# Fitting a helical minibinder to a WYL domain-containing protein

A lone tryptophan sits among leucines, phenylalanines and a methionine at this site on the target, a WYL domain-containing protein. Charged side chains and short strands complete the surface, against which a 68-residue minibinder lays two helices.

Target sequence: MKRDLFRRYVWLVDTIRHAEKIQFEEIAECWLSSALNEDNSPLALRTFHNHRHAIEQLFGIRIECDRSDHHRYYICGDPYSNSTLLKIWMLQRLGYSDLDNDLRKLGKRIYLDALPEDKFGLYDVVEAMHNNNVLNFVLRRPDENGKFSIFFAPYGIKFVNNRWYVIGTNVETGVLTELPLDLLASASITQASFSLPDDFEIKEG

Starting binder: SPLTLEEAYEILAEMLESIEQKLKEKEEENEDDDDDDDDEEEQKELFKFVKKELKKAMKFLERQMKKQ

Predicted starting complex, target first:
Amino acid sequence: MKRDLFRRYVWLVDTIRHAEKIQFEEIAECWLSSALNEDNSPLALRTFHNHRHAIEQLFGIRIECDRSDHHRYYICGDPYSNSTLLKIWMLQRLGYSDLDNDLRKLGKRIYLDALPEDKFGLYDVVEAMHNNNVLNFVLRRPDENGKFSIFFAPYGIKFVNNRWYVIGTNVETGVLTELPLDLLASASITQASFSLPDDFEIKEG
Amino acid sequence: SPLTLEEAYEILAEMLESIEQKLKEKEEENEDDDDDDDDEEEQKELFKFVKKELKKAMKFLERQMKKQ
């Protein structure tokens, strides 16, 4: 219930900041095609203002109207400043996942040098790590048209220099590897298991 | 560039202070006001939920900072 409300807040903030400036009528049209709009209900103007005011009051993200520019709405200040991105991160955390709780359970198997961003495939990796299941990764080749598949045993994850890495072994070769998540085209959890080495500790760098 | 863990902690602390001040103001308003406003009670509940989650996020960052 509360997560659904915060998911709508994330959606609204993302819709506005990606458009830079956007009219309410355009926001309402985008809402009709949104995956969050399961019952195909229109977005009422009153609801939009209630969300806008709540987002400001709870997170300090100001959504204002430029009356001189067709009553388009925009996020005040720089929507990509570090302060605003952190506020959006907190909002996303409320709507989609309790990432810190999942990462806390992993303990010594994680390393962060900065506040992490969400990333495609991250939750599949974290879930596989909780259960010590092998992942099936489909990776992009550097030449942009090639893809290949590996089975990967995820020992740990780290966020370093604004990138996610999964540390583990290619099951077929046994080679310990640090894979950037940027390379993932897809990830799926298999039913195969692996054993985490007792002395595994994730290292900085 | 991404925020350092210390910078993120400070910003979350500022958000927490703001939430706590607004909750204090809402408690003072209810004390003096004889109207029962369902929207105001619902909004108060959201503030309490965000306050709780802010504290969790700050504890997470503290744990990560200790690892470094």

All structures and binding outcomes here are computed rather than measured. Each mutant is compared with its parent, the best design so far. Residues belong to the binder unless assigned to the target.

## Mutant 1

The binder carrying p.Phe47Trp + p.Leu54Ile + p.Gln68Asp is predicted to bind far worse than the starting design. In the parent's second helix, Phe47 rests on target Gln57 and Leu58, and Leu54 on target Met90, while terminal Gln68 hydrogen-bonds to the backbone of target Leu112. The mutant cannot be placed reliably, so the cause stays open.

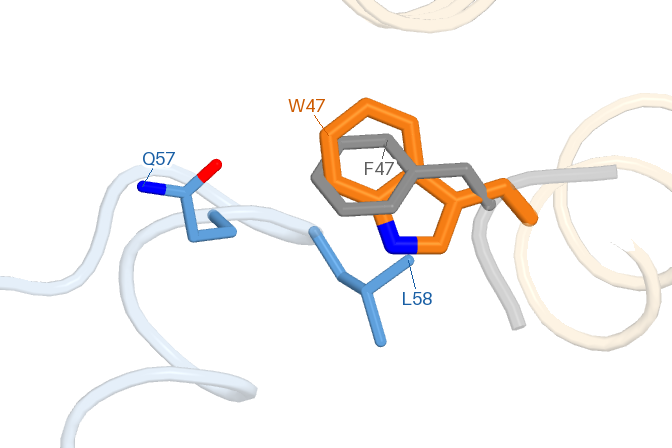
The p.Phe47Trp replacement, with the old side chain gray, the new one orange, and target Gln57 and Leu58 blue. Each close-up shows one of several predicted models, with close polar atoms joined by dashes; the text counts only contacts that most of the models share.

## Mutant 2

For p.Ala8Trp + p.Val50Ile + p.Gln68Glu, the computed verdict is a severely impaired binder. In the parent, first-helix Ala8 lies against target Leu86 and Leu115, and Val50 nestles among target Phe6, Leu58 and Phe59. Extra bulk could crowd either spot, but there is no dependable pose in which to check.

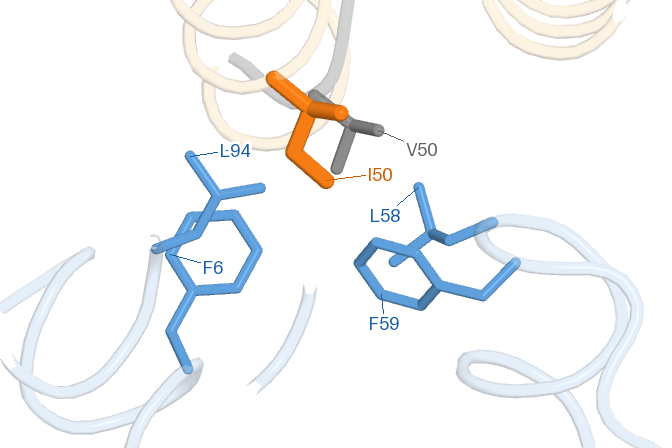
The p.Val50Ile replacement beside target Phe6, Leu58, Phe59 and Leu94.

## Mutant 3

When p.Ile11Lys + p.Phe47Tyr + p.Glu53Pro enters the parent, predicted binding declines. The pose becomes uncertain, leaving only chemical suspicions: lysine brings a charge to where Ile11 meets target Ser83 and Leu86, and proline may disrupt the second helix where Glu53 touches target Leu94.

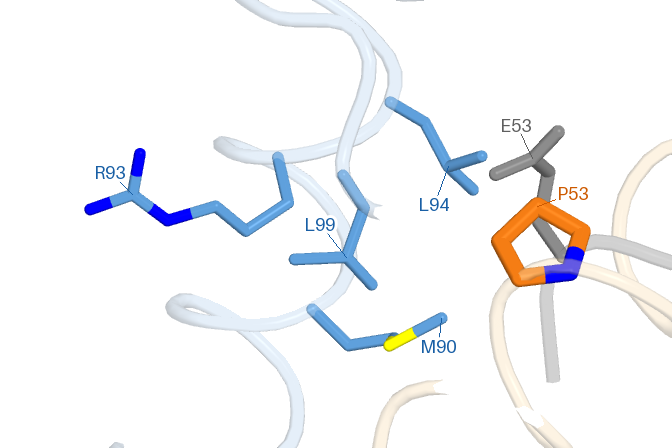
The p.Glu53Pro replacement near target Met90, Arg93 and Leu94.

## Mutant 4

With p.Pro2Phe + p.Leu46Ala + p.Glu53Leu, the binder underperforms its parent in predicted binding. Leu46 spans target Lys2, Leu5 and Phe6, whereas alanine reaches only Leu5. In the opening loop, Phe2 keeps target Asn162 but loses target Ala114. Leu53 adds target Phe6, apparently too little to offset the thinner packing.

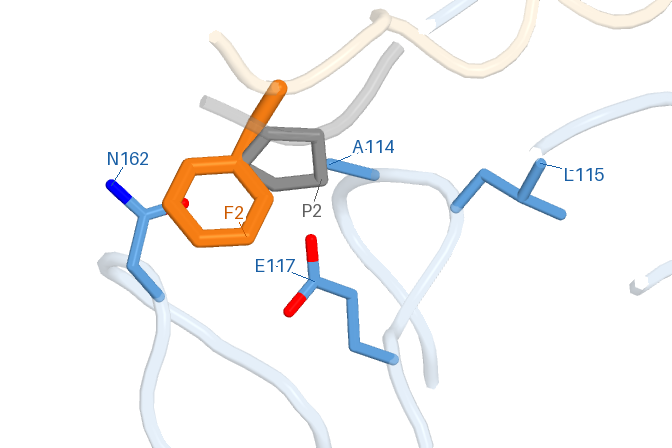
The p.Pro2Phe replacement with target Ala114, Leu115 and Asn162.

## Mutant 5

The p.Phe49Ile mutant is a predicted improvement and becomes the parent. On the second helix, isoleucine keeps phenylalanine's contacts with target Lys2 and Phe6 but gives up target Leu94. Meanwhile Leu12 and Glu53 gain target Met90, and Glu53 also meets target Arg93, though Met15 loses target Phe59. The smaller hydrophobic side chain may let the binder settle closer to the target's Met90 helix.

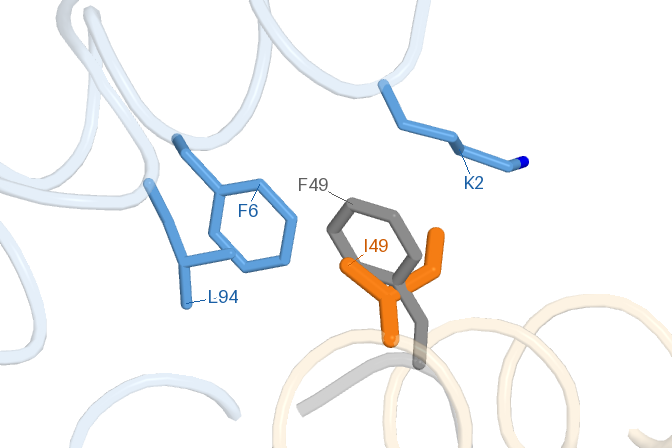
The p.Phe49Ile replacement beside target Lys2, Phe6 and Leu94.

## Mutant 6

Introducing p.Leu12Met + p.Glu45Asp + p.Leu54Met weakens modelled binding. Both methionines keep the leucines' partners, and Met12 adds target Trp89, while position 45 still only grazes target Lys2. However, Met15 and Ala57 lose target Met90, and Ala8 loses target Leu86. The longer side chains may displace their neighbours.

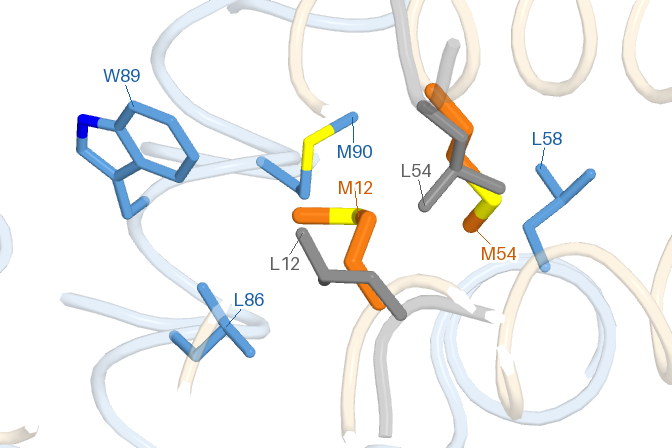
The p.Leu12Met + p.Leu54Met pair with target Leu58, Leu86, Trp89 and Met90.

## Mutant 7

The binder bearing p.Ala8Pro + p.Phe60Trp + p.Gln68Leu falls short of the parent in predicted binding. Its pose shifts, with position 60 exchanging target Leu103 for target Leu115. Pro8 retains target Leu86 and also reaches that same Leu115, but proline may strain the first helix. Position 68 has no stable partner before or after.

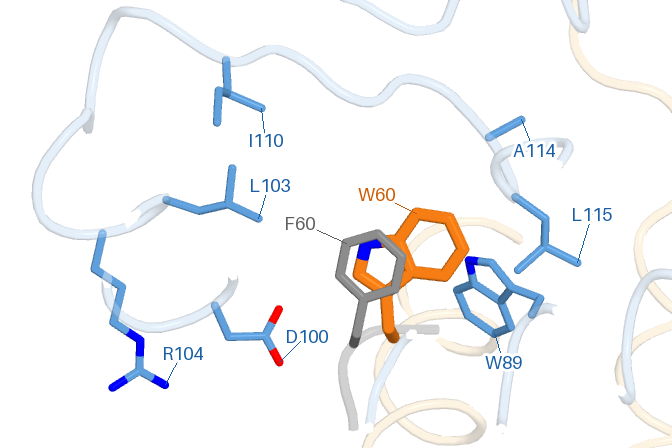
The p.Phe60Trp replacement amid target Trp89, Leu103, Arg104 and Leu115.

## Mutant 8

For p.Leu46Ile + p.Phe47Leu + p.Leu61Glu, the prediction is a much poorer binder. In the parent, Leu46 and Phe47 share target Leu58, with Leu46 also covering target Lys2, Leu5 and Phe6, while Leu61 makes no lasting contact. Reshaping that hydrophobic pair or adding a charge could be responsible, but no trustworthy pose emerges.

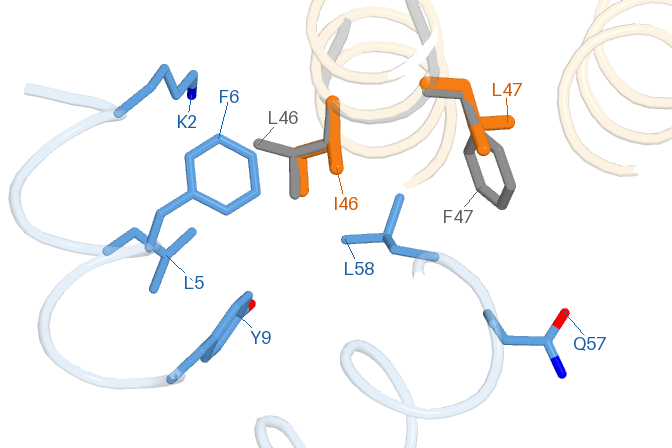
The p.Leu46Ile + p.Phe47Leu pair laid onto the parent's pose, near target Leu5, Phe6, Gln57 and Leu58.

## Mutant 9

When the parent takes on p.Leu54Trp + p.Phe60Glu + p.Lys67Val, computed binding drops. Glu60 trades packing against target Leu103 for a salt bridge to target Arg93, and position 67 stays unengaged. Trp54 keeps target Met90 and adds target Phe59, but Met15 and Glu53 lose their hold on that methionine. As in mutant 6, a larger residue 54 may cost its neighbours their fit.

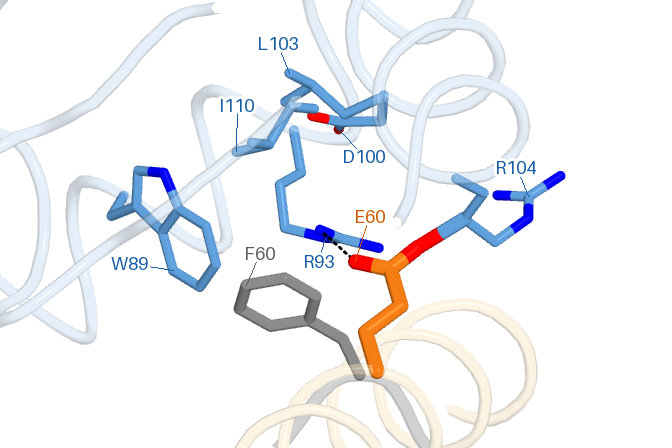
The p.Phe60Glu replacement with target Trp89, Arg93, Asp100 and Leu103.

## Mutant 10

Carrying p.Leu12Tyr + p.Phe47Tyr + p.Glu53Ile, the binder trails far behind its parent in predicted binding. Isoleucine cannot keep Glu53's salt bridge to target Arg93, and tyrosine may be too bulky for Leu12's place against target Leu86 and Met90. Without a reliable pose, neither explanation can be confirmed.

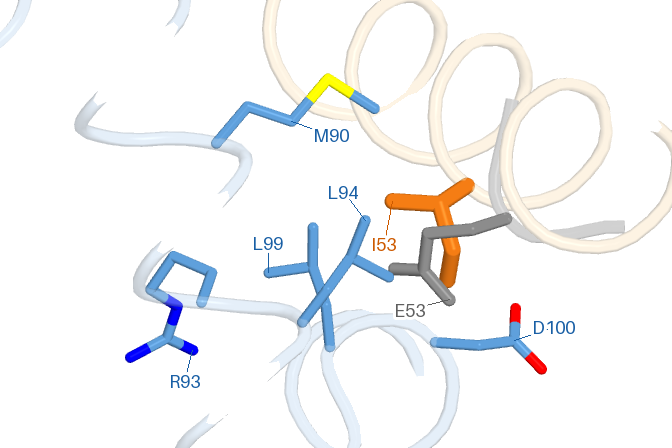
The p.Glu53Ile replacement near target Met90, Arg93, Leu94 and Asp100.

## Mutant 11

The computed verdict on p.Asn30Glu + p.Glu53Lys + p.Ala57Val is an improved binder, and all three replacements carry forward. Lys53 preserves the packing against target Met90, Arg93 and Leu94, but swaps the bridge to that arginine for bridges to target Asp98 and Asp100. Lysine seems well suited, with a hydrocarbon stem for packing and a positive tip for the acids.

Val57 retains target Trp89 and Met90 and meets target Asp100 in place of Arg93. Met15 regains target Phe59, while position 30 stays off the interface. The gain cannot be assigned to any single replacement.

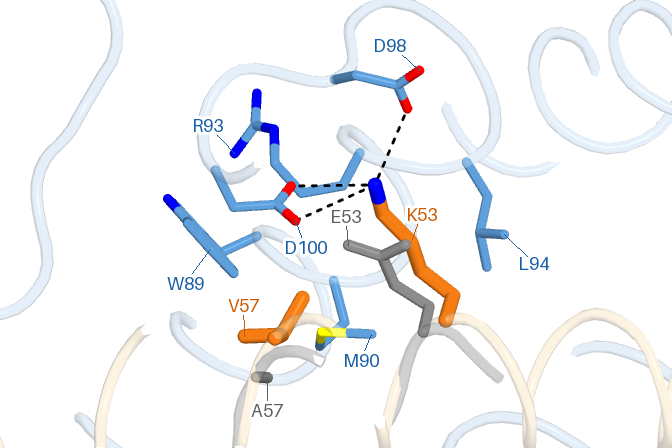
The p.Glu53Lys + p.Ala57Val pair with target Trp89, Met90, Arg93, Asp98 and Asp100.

## Mutant 12

With p.Ser18Asn + p.Asp34Pro + p.Phe47His introduced, predicted binding holds about steady, and the parent is kept. His47 retains target Leu58 but lets go of target Gln57, suggesting that a smaller, more polar ring suffices. Asn18 only brushes that glutamine, and loop position 34 has no regular partner in either design.

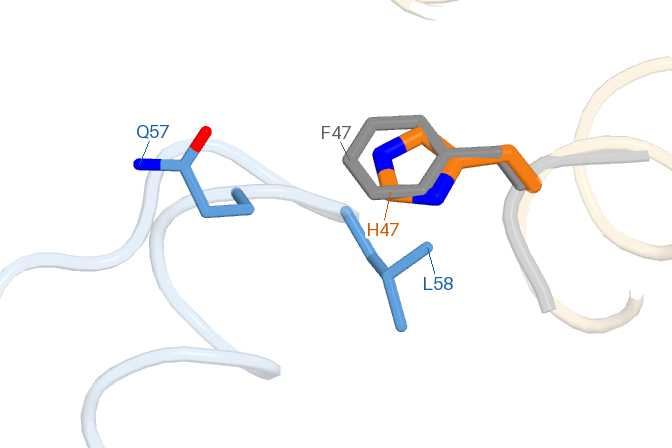
The p.Phe47His replacement beside target Gln57 and Leu58.

## Mutant 13

The binder with p.Ile19Val + p.Asp39Glu + p.Phe47Tyr greatly underperforms the parent in modelled binding. Shortening first-helix Ile19 nearly removes its contact with target Leu58, while Tyr47 keeps phenylalanine's partners and position 39 remains free. Farther away, Lys53 loses its bridge to target Asp98, Val57 loses target Asp100, and Phe60 loses target Arg104. The local changes alone hardly explain so large a fall.

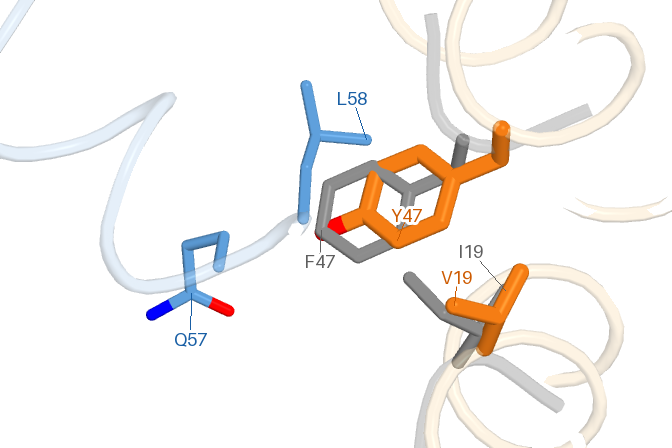
The p.Ile19Val + p.Phe47Tyr pair beside target Gln57 and Leu58.

## Mutant 14

For p.Leu5Lys + p.Lys22Met + p.Gln64Lys, the prediction is an impaired binder. Met22 still touches target Gln57 but lacks lysine's hydrogen bond to its backbone. Lys5 gives up packing against target Ala114, and Lys64 scarcely reaches target Leu112, where glutamine rests in the parent. A new bridge from Lys56 to target Asp100 apparently cannot compensate.

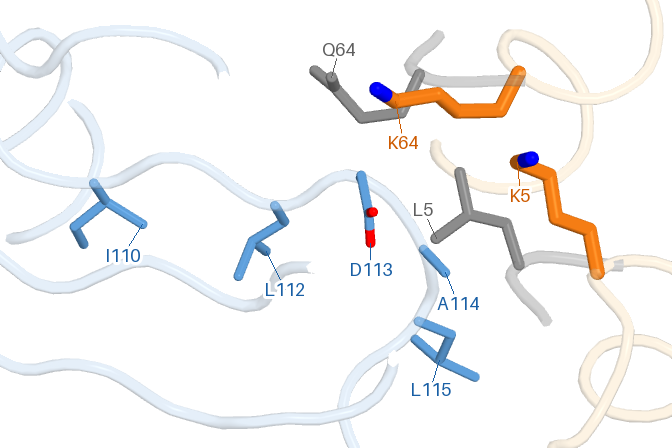
The p.Leu5Lys + p.Gln64Lys pair near target Leu112, Asp113 and Ala114.

## Mutant 15

When p.Lys22Asn + p.Phe47His + p.Leu61Phe is introduced, predicted binding improves, and this mutant becomes the parent. Late in the second helix, Leu61 touches only target Leu115, whereas the broader phenylalanine ring also meets target Trp89 and Pro116. Asn22 keeps the hydrogen bond to the backbone of target Gln57 and adds one to its side chain. His47 again holds target Leu58. Both aromatic packing and hydrogen bonding plausibly help, though neither is tested alone.

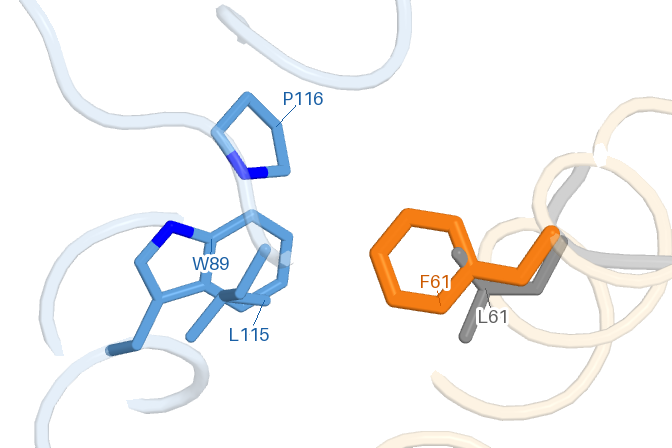
The p.Leu61Phe replacement with target Trp89, Leu115 and Pro116.

## Mutant 16

The binder carrying p.Glu17Ala roughly matches the parent in predicted binding and is not carried forward. Neither side chain at this first-helix position engages the target consistently, which probably explains the indifference.

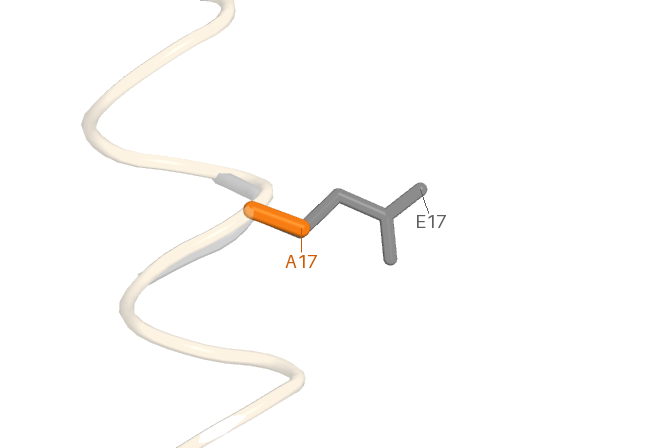
The p.Glu17Ala replacement, with no target residue near enough to draw.

## Mutant 17

The computed verdict on p.Ile19Val + p.Glu31Ala + p.Gln43Met is a roughly equivalent binder, so the parent stays. Gln43 merely skims target Ala54, while methionine lies against both it and target Gln57. That may offset Val19's weakened contact with target Leu58; position 31 has no steady partner. Tolerance of Val19 here casts suspicion on Tyr47 in mutant 13, although the backgrounds differ.

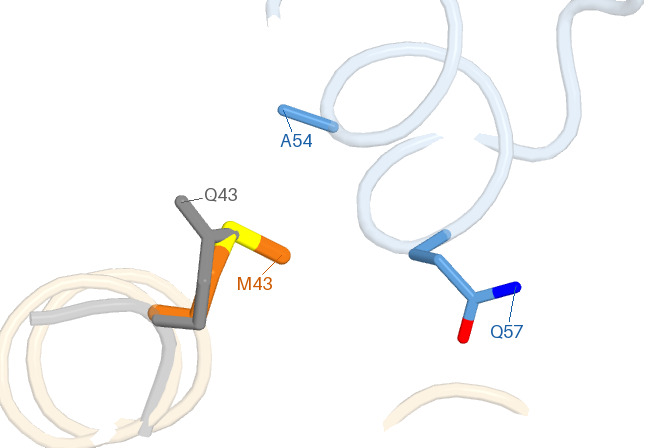
The p.Gln43Met replacement beside target Ala54 and Gln57.

## Mutant 18

Introducing p.Ala8Val + p.Leu54Arg + p.Phe61Ala sharply lowers predicted binding. No dependable pose remains, but each change is suspect. Valine adds bulk beside target Leu86, arginine brings charge to target Met90, and alanine removes the ring that spans target Trp89, Leu115 and Pro116.

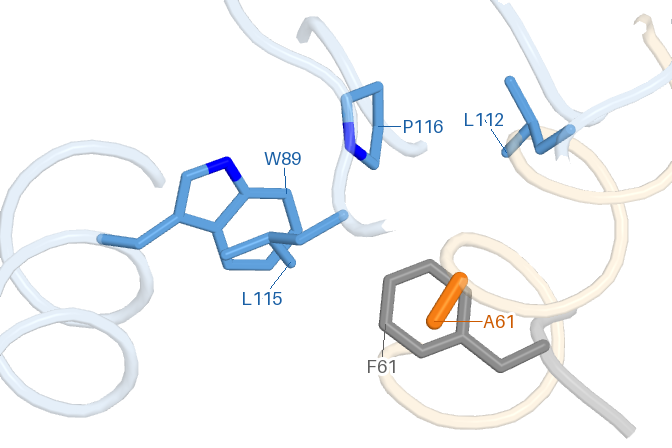
The p.Phe61Ala replacement laid onto the parent's pose, with target Trp89, Leu112, Leu115 and Pro116.

## What this target wants

The best design is mutant 15, predicted to bind far better than the start, with a confidently modelled interface. It carries p.Lys22Asn + p.Asn30Glu + p.Phe47His + p.Phe49Ile + p.Glu53Lys + p.Ala57Val + p.Leu61Phe.

Final binder: SPLTLEEAYEILAEMLESIEQNLKEKEEEEEDDDDDDDDEEEQKELHKIVKKKLKKVMKFFERQMKKQ

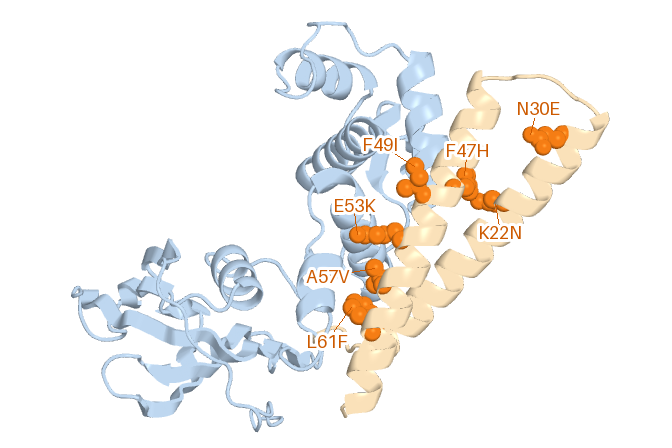
The final complex, with the target pale blue, the binder pale orange, and side chains that differ from the start as orange spheres.

The predictions favor a closely fitted, mostly aliphatic face. Ala8, Ile11, Leu12, Met15, Leu54 and Val57 cover the target's helix from Ser83 to Met90, while Ile19, Leu46, Ile49 and Val50 cover the patch around target Phe6 and Leu58. Phenylalanine suits position 60, against target Leu103, and position 61, against target Trp89.

Around this core they favor matched polar groups: Asn22 for target Gln57, Lys53 for target Asp98 and Asp100, and Glu42 and Glu45 for target Lys2. Leu3 and the binder's C-terminal end secure the edges through hydrogen bonds to the target's backbone.

The predictions discourage helical prolines, extra bulk at positions 8, 12 and 54, trimming 46 or 61 to alanine, and charges in place of core hydrophobic residues. Position 47 accepts phenylalanine or histidine, whereas tyrosine, tryptophan and leucine appear only in poorer mutants. Most of these preferences are inferred from combined replacements, since only p.Phe49Ile shows a predicted gain in isolation.